# Reading the interface between a minibinder and an mRNA interferase

The starting design is a 70-residue minibinder that lays two helices and a long N-terminal loop against an mRNA interferase from the Terrabacteria group.

Target sequence: MMRRGEVRLTDLEPVRGSEASKRRPAIVVSNDRANVVAARLGRGVVTVVPITSNVARVFPFQVLLPGQEAGLRVQSKAQAEQVRSVSVERLGPVLGQLTTSTLAAVDDALRLHLDL

Starting binder sequence: SNSEAQVRYLVRDKAPKAPQWPLPAQLEFGQAYFDLLLRRMRERGASEERIAAYERQRELFVASVRRDMQ

Co-folded model of the target and the binder:
């Protein structure tokens, strides 16, 4: 089942400007009821937060990911400012799952960035 | 494939960089956003451990911006 906090390889192309690009890990953050329906149908949208290994500067709307969490092999950060809707067809294999604590941090970053 | 895609991620990440704001604006708005985040976390009863971690992130952020301003 597709769930919030799953980290999946995700195809983000095409993109423009400063949008996160390429195929990269991303965190599923849409609600699980919607995720389940999209996954079962093989169509529809889910919402993801891209991950990058460029951790030189971590803004408050970004989350430094602990150690090698969620199947990532290098220290990485989640970029809540890059949150986007994607077709479920863009989602590839599961790399792992964020801990409850780390997902809560991603939630806080989203609330900050989206003023919720 | 999963292996090929993860290798590309590990070797080189070409994701867009941090916002292109001038460094003084990064400092001003970044600090304001950290202060708001920390205030909201305290209001929600976040643990002292989580709050301390974000205070350290705030310190690292400020140091990074100021280093680049020199």
């Amino acid at each position: 089942m597709m769930r919030r906090g799953e980290v999946r390889l995700t195809d983000l192309e095409p993109v423009r400007g400063s949008e996160a690009s390429k195929r990269r890990p991303a965190i599923v953050v849409s609600n699980d009821r919607a995720n389940v329906v999209a996954a079962r149908l093989g169509r529809g949208v889910v919402t993801v937060v891209p991950i990058t290994s460029n951790v030189a500067r971590v803004f408050p709307f970004q989350v430094l990911l602990p150690g090698q969490e969620a199947g990532l092999r290098v220290q990485s950060k989640a970029q809540a400012e890059q949150v986007r809707s994607v077709s479920v067809e863009r989602l590839g294999p599961v790399l792992g799952q964020l801990t409850t604590s780390t997902l809560a941090a991603v939630d806080d970053a989203l609330r900050l960035h989206l003023d919720l | 494939s999963n292996s090929e895609a993860q290798v590309r991620y590990l070797v080189r990440d070409k994701a867009p960089k941090a916002p292109q704001w001038p460094l003084p604006a990064q400092l001003e708005f970044g600090q304001a956003y950290f202060d708001l985040l920390l205030r909201r976390m305290r209001e929600r009863g976040a643990s002292e451990e989580r709050i301390a971690a974000y205070e350290r992130q705030r310190e690292l952020f400020v140091a990074s911006v100021r280093r680049d301003m020199q």

Both helices meet the target loop running from R57 to F61, and both reach toward the target's acidic D108. The binder's N-terminal loop lies near target R24, T52 and S53. Residues belong to the binder unless marked as the target's. All structures and binding changes here are computed predictions, not measurements.

## Around the target's R57 to F61 loop

Would you expect F to V at position 61 to loosen this binder's hold on the target?

Prediction: Yes, it loosens. The binder's F61, in helix 2, rests against target R57 and F59, and with valine no reliable pose emerges. The smaller side chain probably cannot cover the same surface.

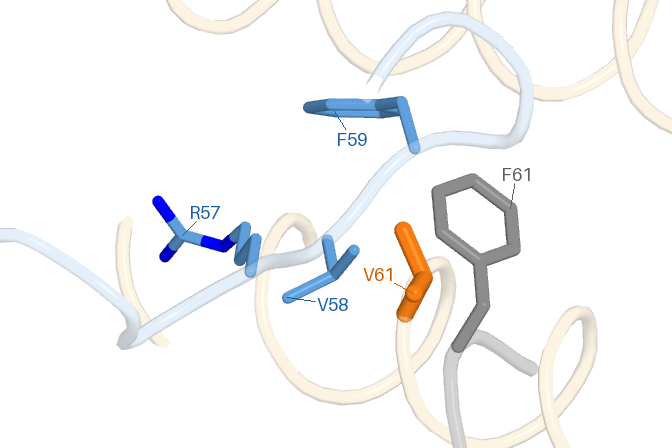
F to V at position 61, with the old side chain gray, the new one orange and target R57, V58 and F59 blue. The close-ups each come from a single predicted structure, whose polar contacts are dashed; only those that persist from model to model count as bonds in the text.

Is it true that D to Y at position 68 would leave binding unaffected?

Prediction: No, binding would drop. D68, in helix 2, forms a salt bridge with target R57. Tyrosine has no charge to offer, which may be why this design's placement is uncertain.

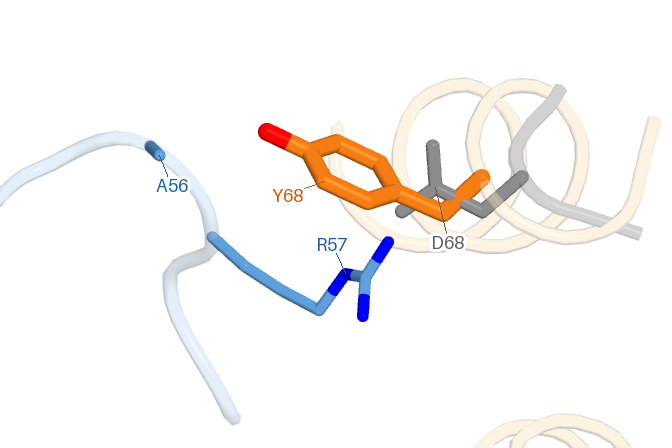
D to Y at position 68, overlaid on the parent's pose, with target A56 and R57.

Is the design with F to K at position 61 a weaker or stronger partner for the target?

Prediction: Weaker, it appears. No convincing bound arrangement is found. Lysine removes the ring that meets target R57 and F59, and its positive charge may also repel that arginine.

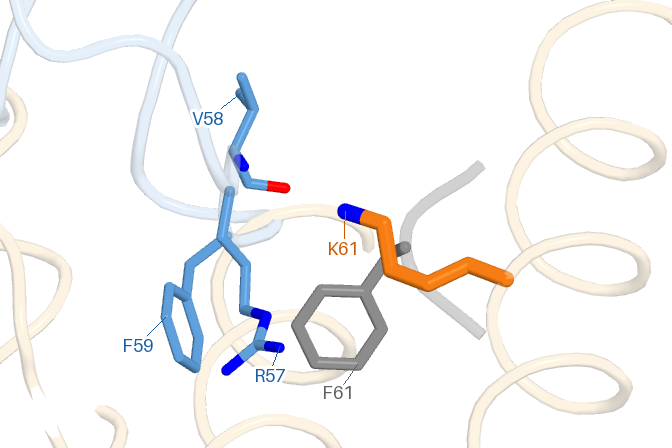
F to K at position 61, beside target R57, V58 and F59.

Would you expect N to E at position 2, with D to L at position 68, to loosen the hold?

Prediction: Yes, it loosens. N2, in the loop, only grazes target P93 and L95, whereas D68 pairs with target R57. The lost salt bridge is the likelier cause, but the new pose is uncertain and neither mutation is tested alone.

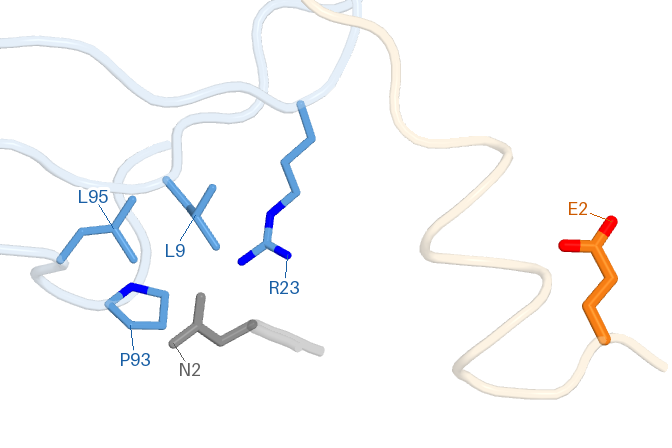
N to E at position 2, overlaid on the parent's pose, with target P93 and L95.

Is it true that D to N at position 13, with F to Y at position 34, would leave binding unaffected?

Prediction: Yes, essentially unaffected. Loop position 13 gives up a salt bridge with target R24 and hydrogen bonds to target T52 and S53. In helix 1, Y34 keeps phenylalanine's contact with target P60, adds target F59 and hydrogen-bonds to the backbone of target V58. The binder shifts, making other contacts but parting R40 from target D115. Gains and losses may cancel, and the starting design remains the parent sequence.

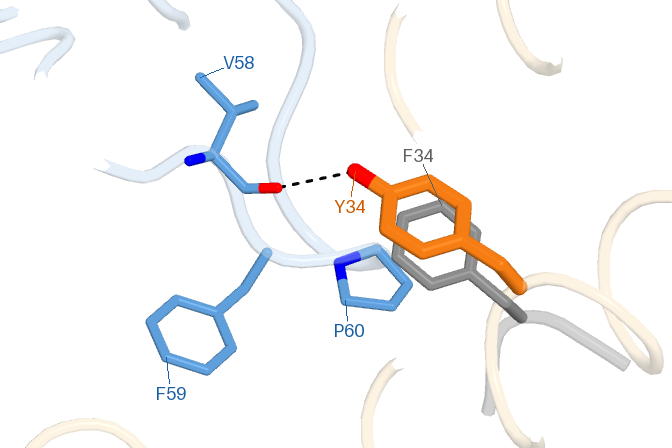
F to Y at position 34, beside target V58, F59 and P60.

Does V to Q at position 65 make a weaker or stronger partner?

Prediction: Weaker, it appears. V65, in helix 2, leans on target R57, and the glutamine design cannot be placed reliably. A compact nonpolar group may suit the arginine's hydrocarbon stem better than a flexible polar one.

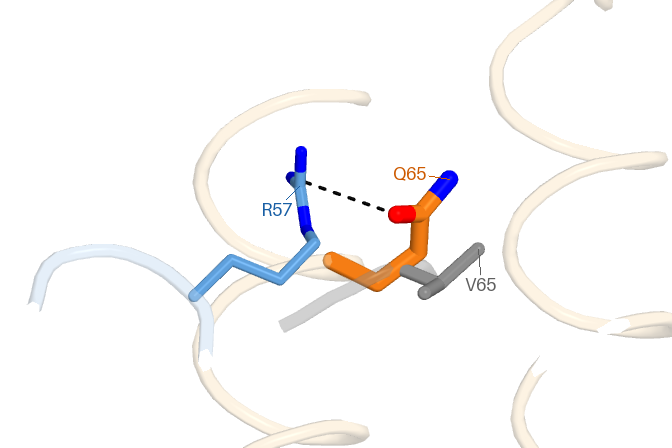
V to Q at position 65, beside target R57.

Would you expect F to Y at position 34, alone, to loosen the hold?

Prediction: No, it tightens it. The ring still covers target P60 and now meets target F59, while the added hydroxyl can hydrogen-bond to the backbone of target V58. Tyrosine seems to suit a site where exposed backbone borders a nonpolar patch, and the earlier mutation at position 13 probably masked this benefit. This design becomes the parent sequence.

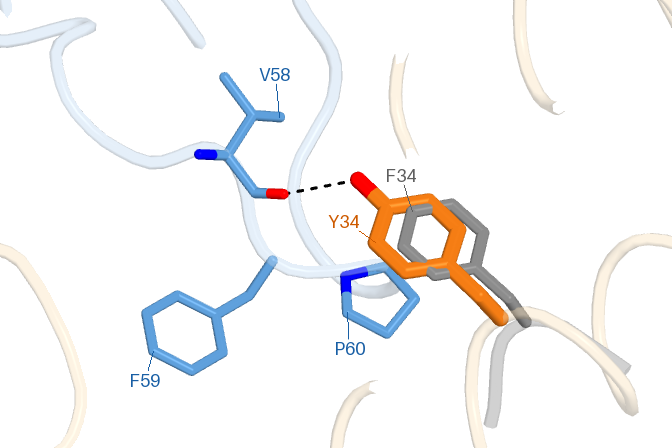
F to Y at position 34, with target V58, F59 and P60.

Is it true that Q to T at position 26 would leave binding unaffected?

Prediction: No, binding would drop. Q26, in helix 1, hydrogen-bonds to target R57 and lies against target F59. Threonine is probably too short to do the same, and the pose becomes doubtful.

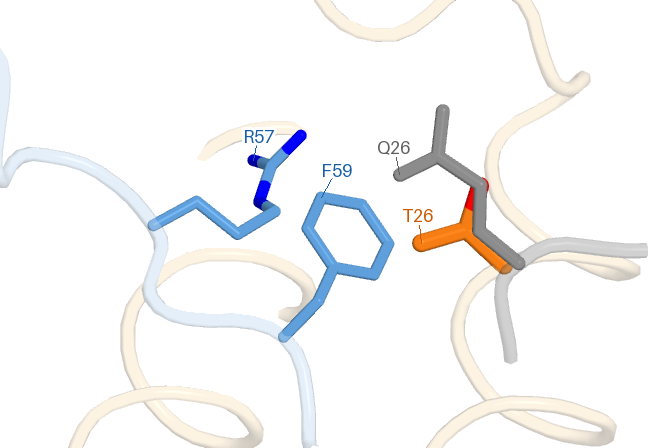
Q to T at position 26, beside target R57 and F59.

## The target's C-terminal region and neighboring loops

Is the design with R to V at position 44 and R to M at position 50 a weaker or stronger partner?

Prediction: Weaker, it appears. These arginines, one on each helix, both form salt bridges with target D108, and neither replacement keeps a lasting contact. Losing the charge pairs seems to outweigh any relief from removing R44's positive charge beside target R111, though each mutation's share is unknown.

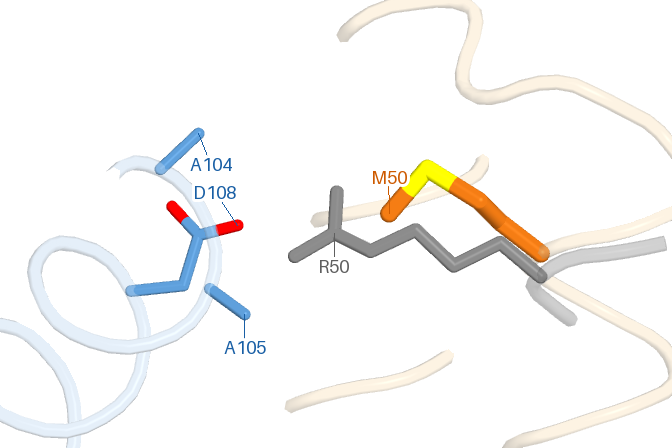
R to M at position 50, near target A104, A105 and D108.

Would you expect L to N at position 36 to loosen the hold?

Prediction: Yes, it loosens. Both side chains touch target L112 from helix 1, but a polar amide is probably a poorer match for that leucine. Elsewhere, R40 gains a hydrogen bond to the backbone of target L116, while Q6 and P16 lose contact with target L95 and S18.

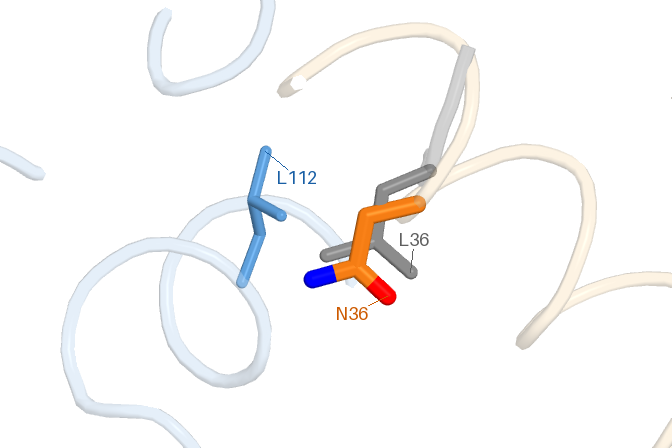
L to N at position 36, beside target L112.

Is it true that L to K at position 10, with G to W at position 30, would leave binding unaffected?

Prediction: No, binding would rise. G30, in helix 1, scarcely reaches target P60, whereas tryptophan spreads across target F59, P60 and F61. Loop position 10 moves from target R73 and V74 to target K22 and R24, hydrogen-bonding to the latter through its own backbone. The pose shifts, bringing L37 onto target L112 and M41 onto target D108 while breaking D13's salt bridge. Filling the space over the aromatic patch is a plausible explanation, but neither mutation is isolated. Both enter the parent sequence.

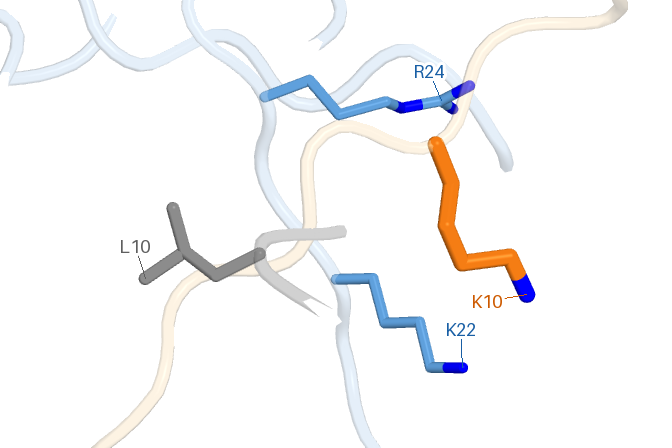
L to K at position 10, with the old binder overlaid on the new pose, beside target K22 and R24.

Do Y to F at position 34 and R to A at position 50 make a weaker or stronger partner?

Prediction: Much weaker, it appears. F34 keeps target P60 but loses target F59 and the hydrogen bond to target V58. A50 gives up arginine's salt bridge with target D108 and its packing against target S101 and A104. Removing two separate polar anchors together may explain the size of the drop.

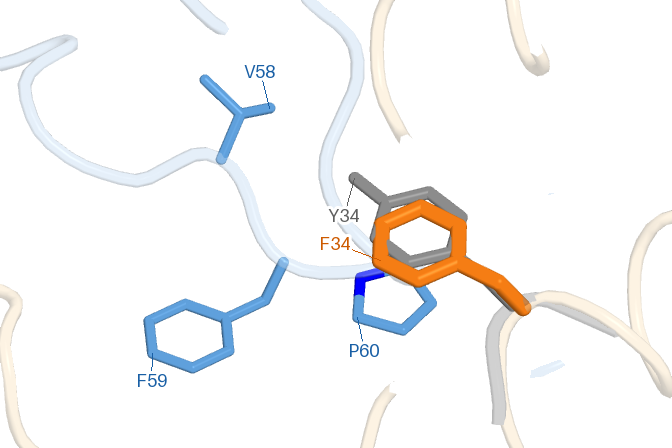
Y to F at position 34, beside target V58, F59 and P60.

Would you expect L to Y at position 36 to loosen the hold?

Prediction: Yes, it loosens. Tyrosine does not keep leucine's contact with target L112, and the binder shifts, separating M41 from target D108 and R50 from target A104. Together with the asparagine result, this suggests a preference for a medium-sized nonpolar side chain.

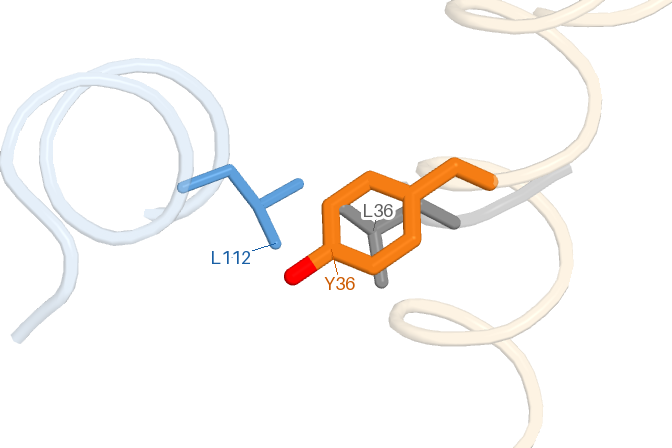
L to Y at position 36, with target L112.

## The binder's N-terminal loop and helix 2

Is it true that R to D at position 8, with D to G at position 68, would leave binding unaffected?

Prediction: No, binding would drop. Loop residue R8 sits near the like-charged target K22, but aspartate finds no stable partner in the shifted pose. G68 only brushes target R57 where there was a salt bridge. That loss is the likelier cause, in keeping with the other mutations at position 68.

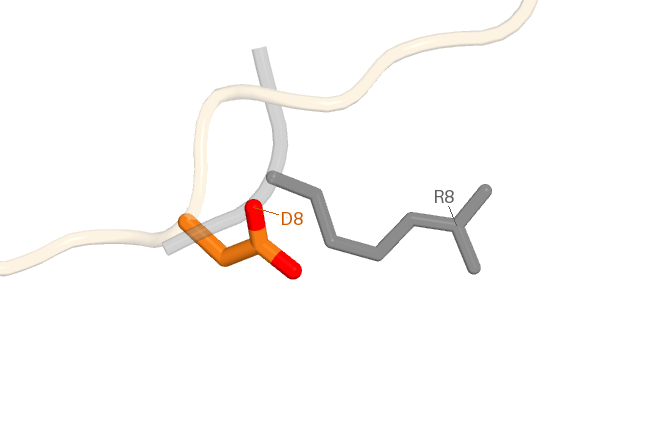
R to D at position 8, with the old binder overlaid on the new pose and no target residue near enough to draw.

Is the design with V to L at position 11 a weaker or stronger partner?

Prediction: Apparently neither. The pose moves, but neither side chain at this loop position engages the target consistently, so there is probably little to gain or lose. The parent sequence keeps valine.

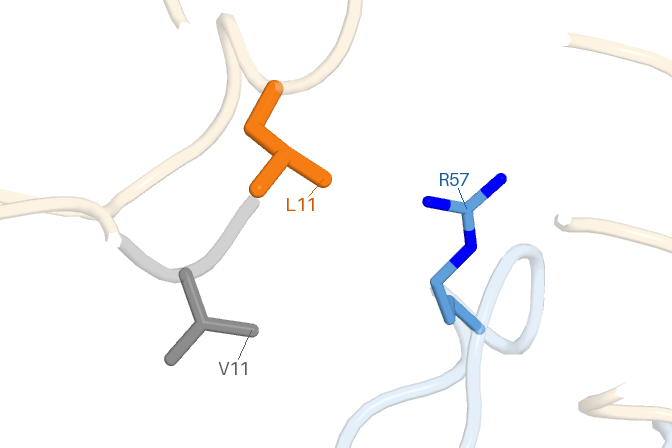
V to L at position 11, with the old binder overlaid on the new pose and target R57 shown.

Would you expect K to T at position 10, with Q to F at position 57, to loosen the hold?

Prediction: Yes, it loosens greatly. Q57, in helix 2, nestles against target V58 and L64 and hydrogen-bonds to the backbone of target F59, Q62 and L64. A phenyl ring cannot replace the amide's bonds, and no dependable pose remains. Changing K10, which meets target K22 and R24, may also contribute.

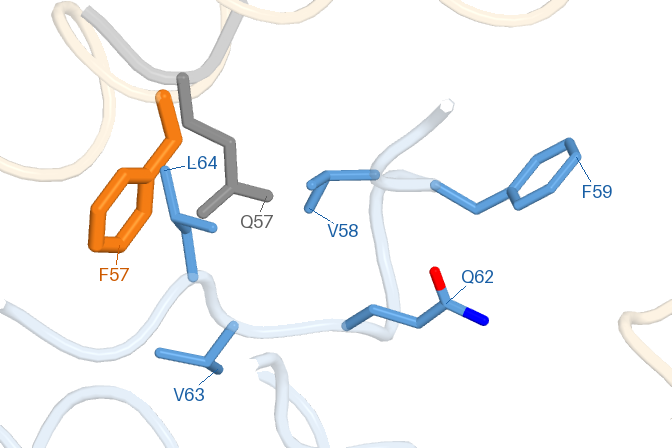
Q to F at position 57, among target V58, F59, Q62, V63 and L64.

Is it true that D to L at position 13 would leave binding unaffected?

Prediction: Yes, essentially unaffected. In the current parent sequence D13 no longer has a regular target partner, and leucine finds none despite a shift in pose. This position's value seems to depend on how the loop sits. The mutation is not kept.

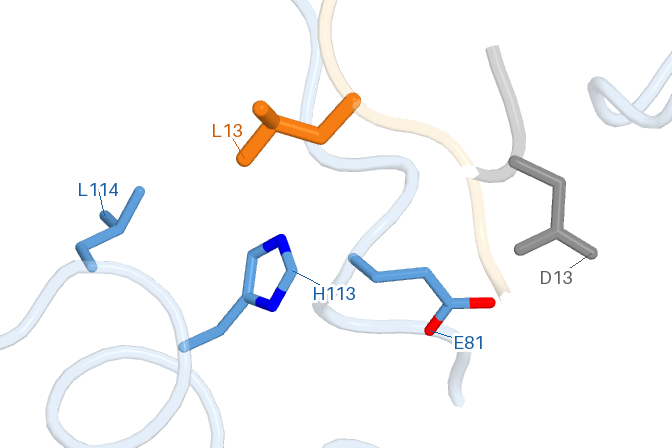
D to L at position 13, with the old binder overlaid on the new pose and target E81, H113 and L114 shown.

Do L to H at position 36 and Q to L at position 57 make a weaker or stronger partner?

Prediction: Much weaker, it appears. Histidine puts a polar ring where leucine meets target L112, and L57 has no amide to bond with the target backbone. The resulting pose is unreliable. Both designs that replace Q57 fall sharply, which points to that residue, although each carries a second mutation.

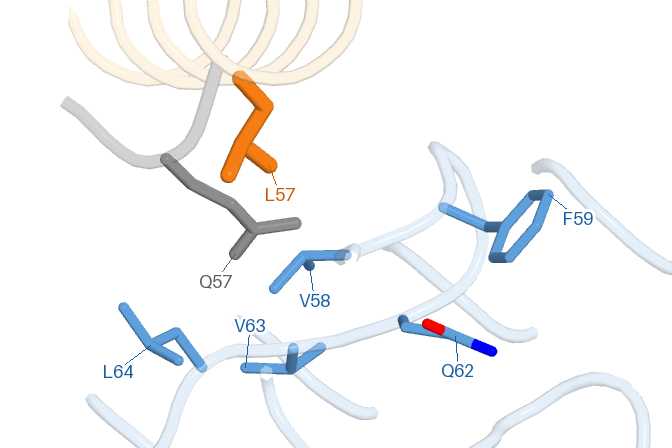
Q to L at position 57, among target V58, F59, Q62, V63 and L64.

Would you expect Y to R at position 54 to loosen the hold?

Prediction: No, it tightens it greatly. Y54, in helix 2, touches target A105 and hydrogen-bonds to its backbone. Arginine bonds to the backbone of both target A105 and target P60, and R50 gains a bond to the backbone of target A104. With its long reach and several donor groups, R54 probably ties the target's loop and helix together. The mutation is kept.

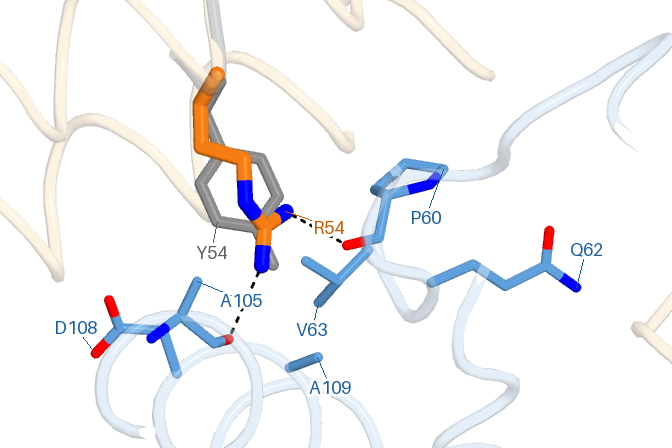
Y to R at position 54, near target P60, Q62, A105 and D108.

## The whole interface

The best design overall combines L to K at position 10, G to W at position 30, F to Y at position 34 and Y to R at position 54. It is predicted to bind far better than the start, with a confidently modelled interface.

Final binder sequence: SNSEAQVRYKVRDKAPKAPQWPLPAQLEFWQAYYDLLLRRMRERGASEERIAARERQRELFVASVRRDMQ

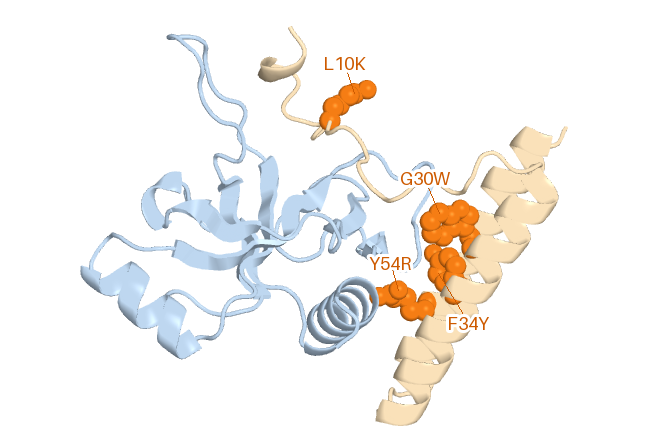
The final complex, with the target pale blue, the binder pale orange and side chains that differ from the start as orange spheres.

The predictions favor an interface carried by the two helices. Over target F59, P60 and F61 they favor aromatic side chains, supplied by W30, Y33 and Y34. Exposed target backbone is best met by hydrogen-bonding groups: the hydroxyl of Y34, the guanidinium of R54 and, apparently, the amide of Q57.

Around target R57, the favored set is a long polar side chain at position 26, an aromatic ring at 61, a compact nonpolar group at 65 and an acid at 68. Toward the target's C-terminus, L36 suits target L112, while R40 and R50 pair with target D115 and D108.

Loop positions 11 and 13 tolerate leucine when they are out of contact. The predictions argue against removing the salt bridges to target R57 or D108, putting polar or bulky residues at position 36, or trading backbone-binding side chains for purely nonpolar ones.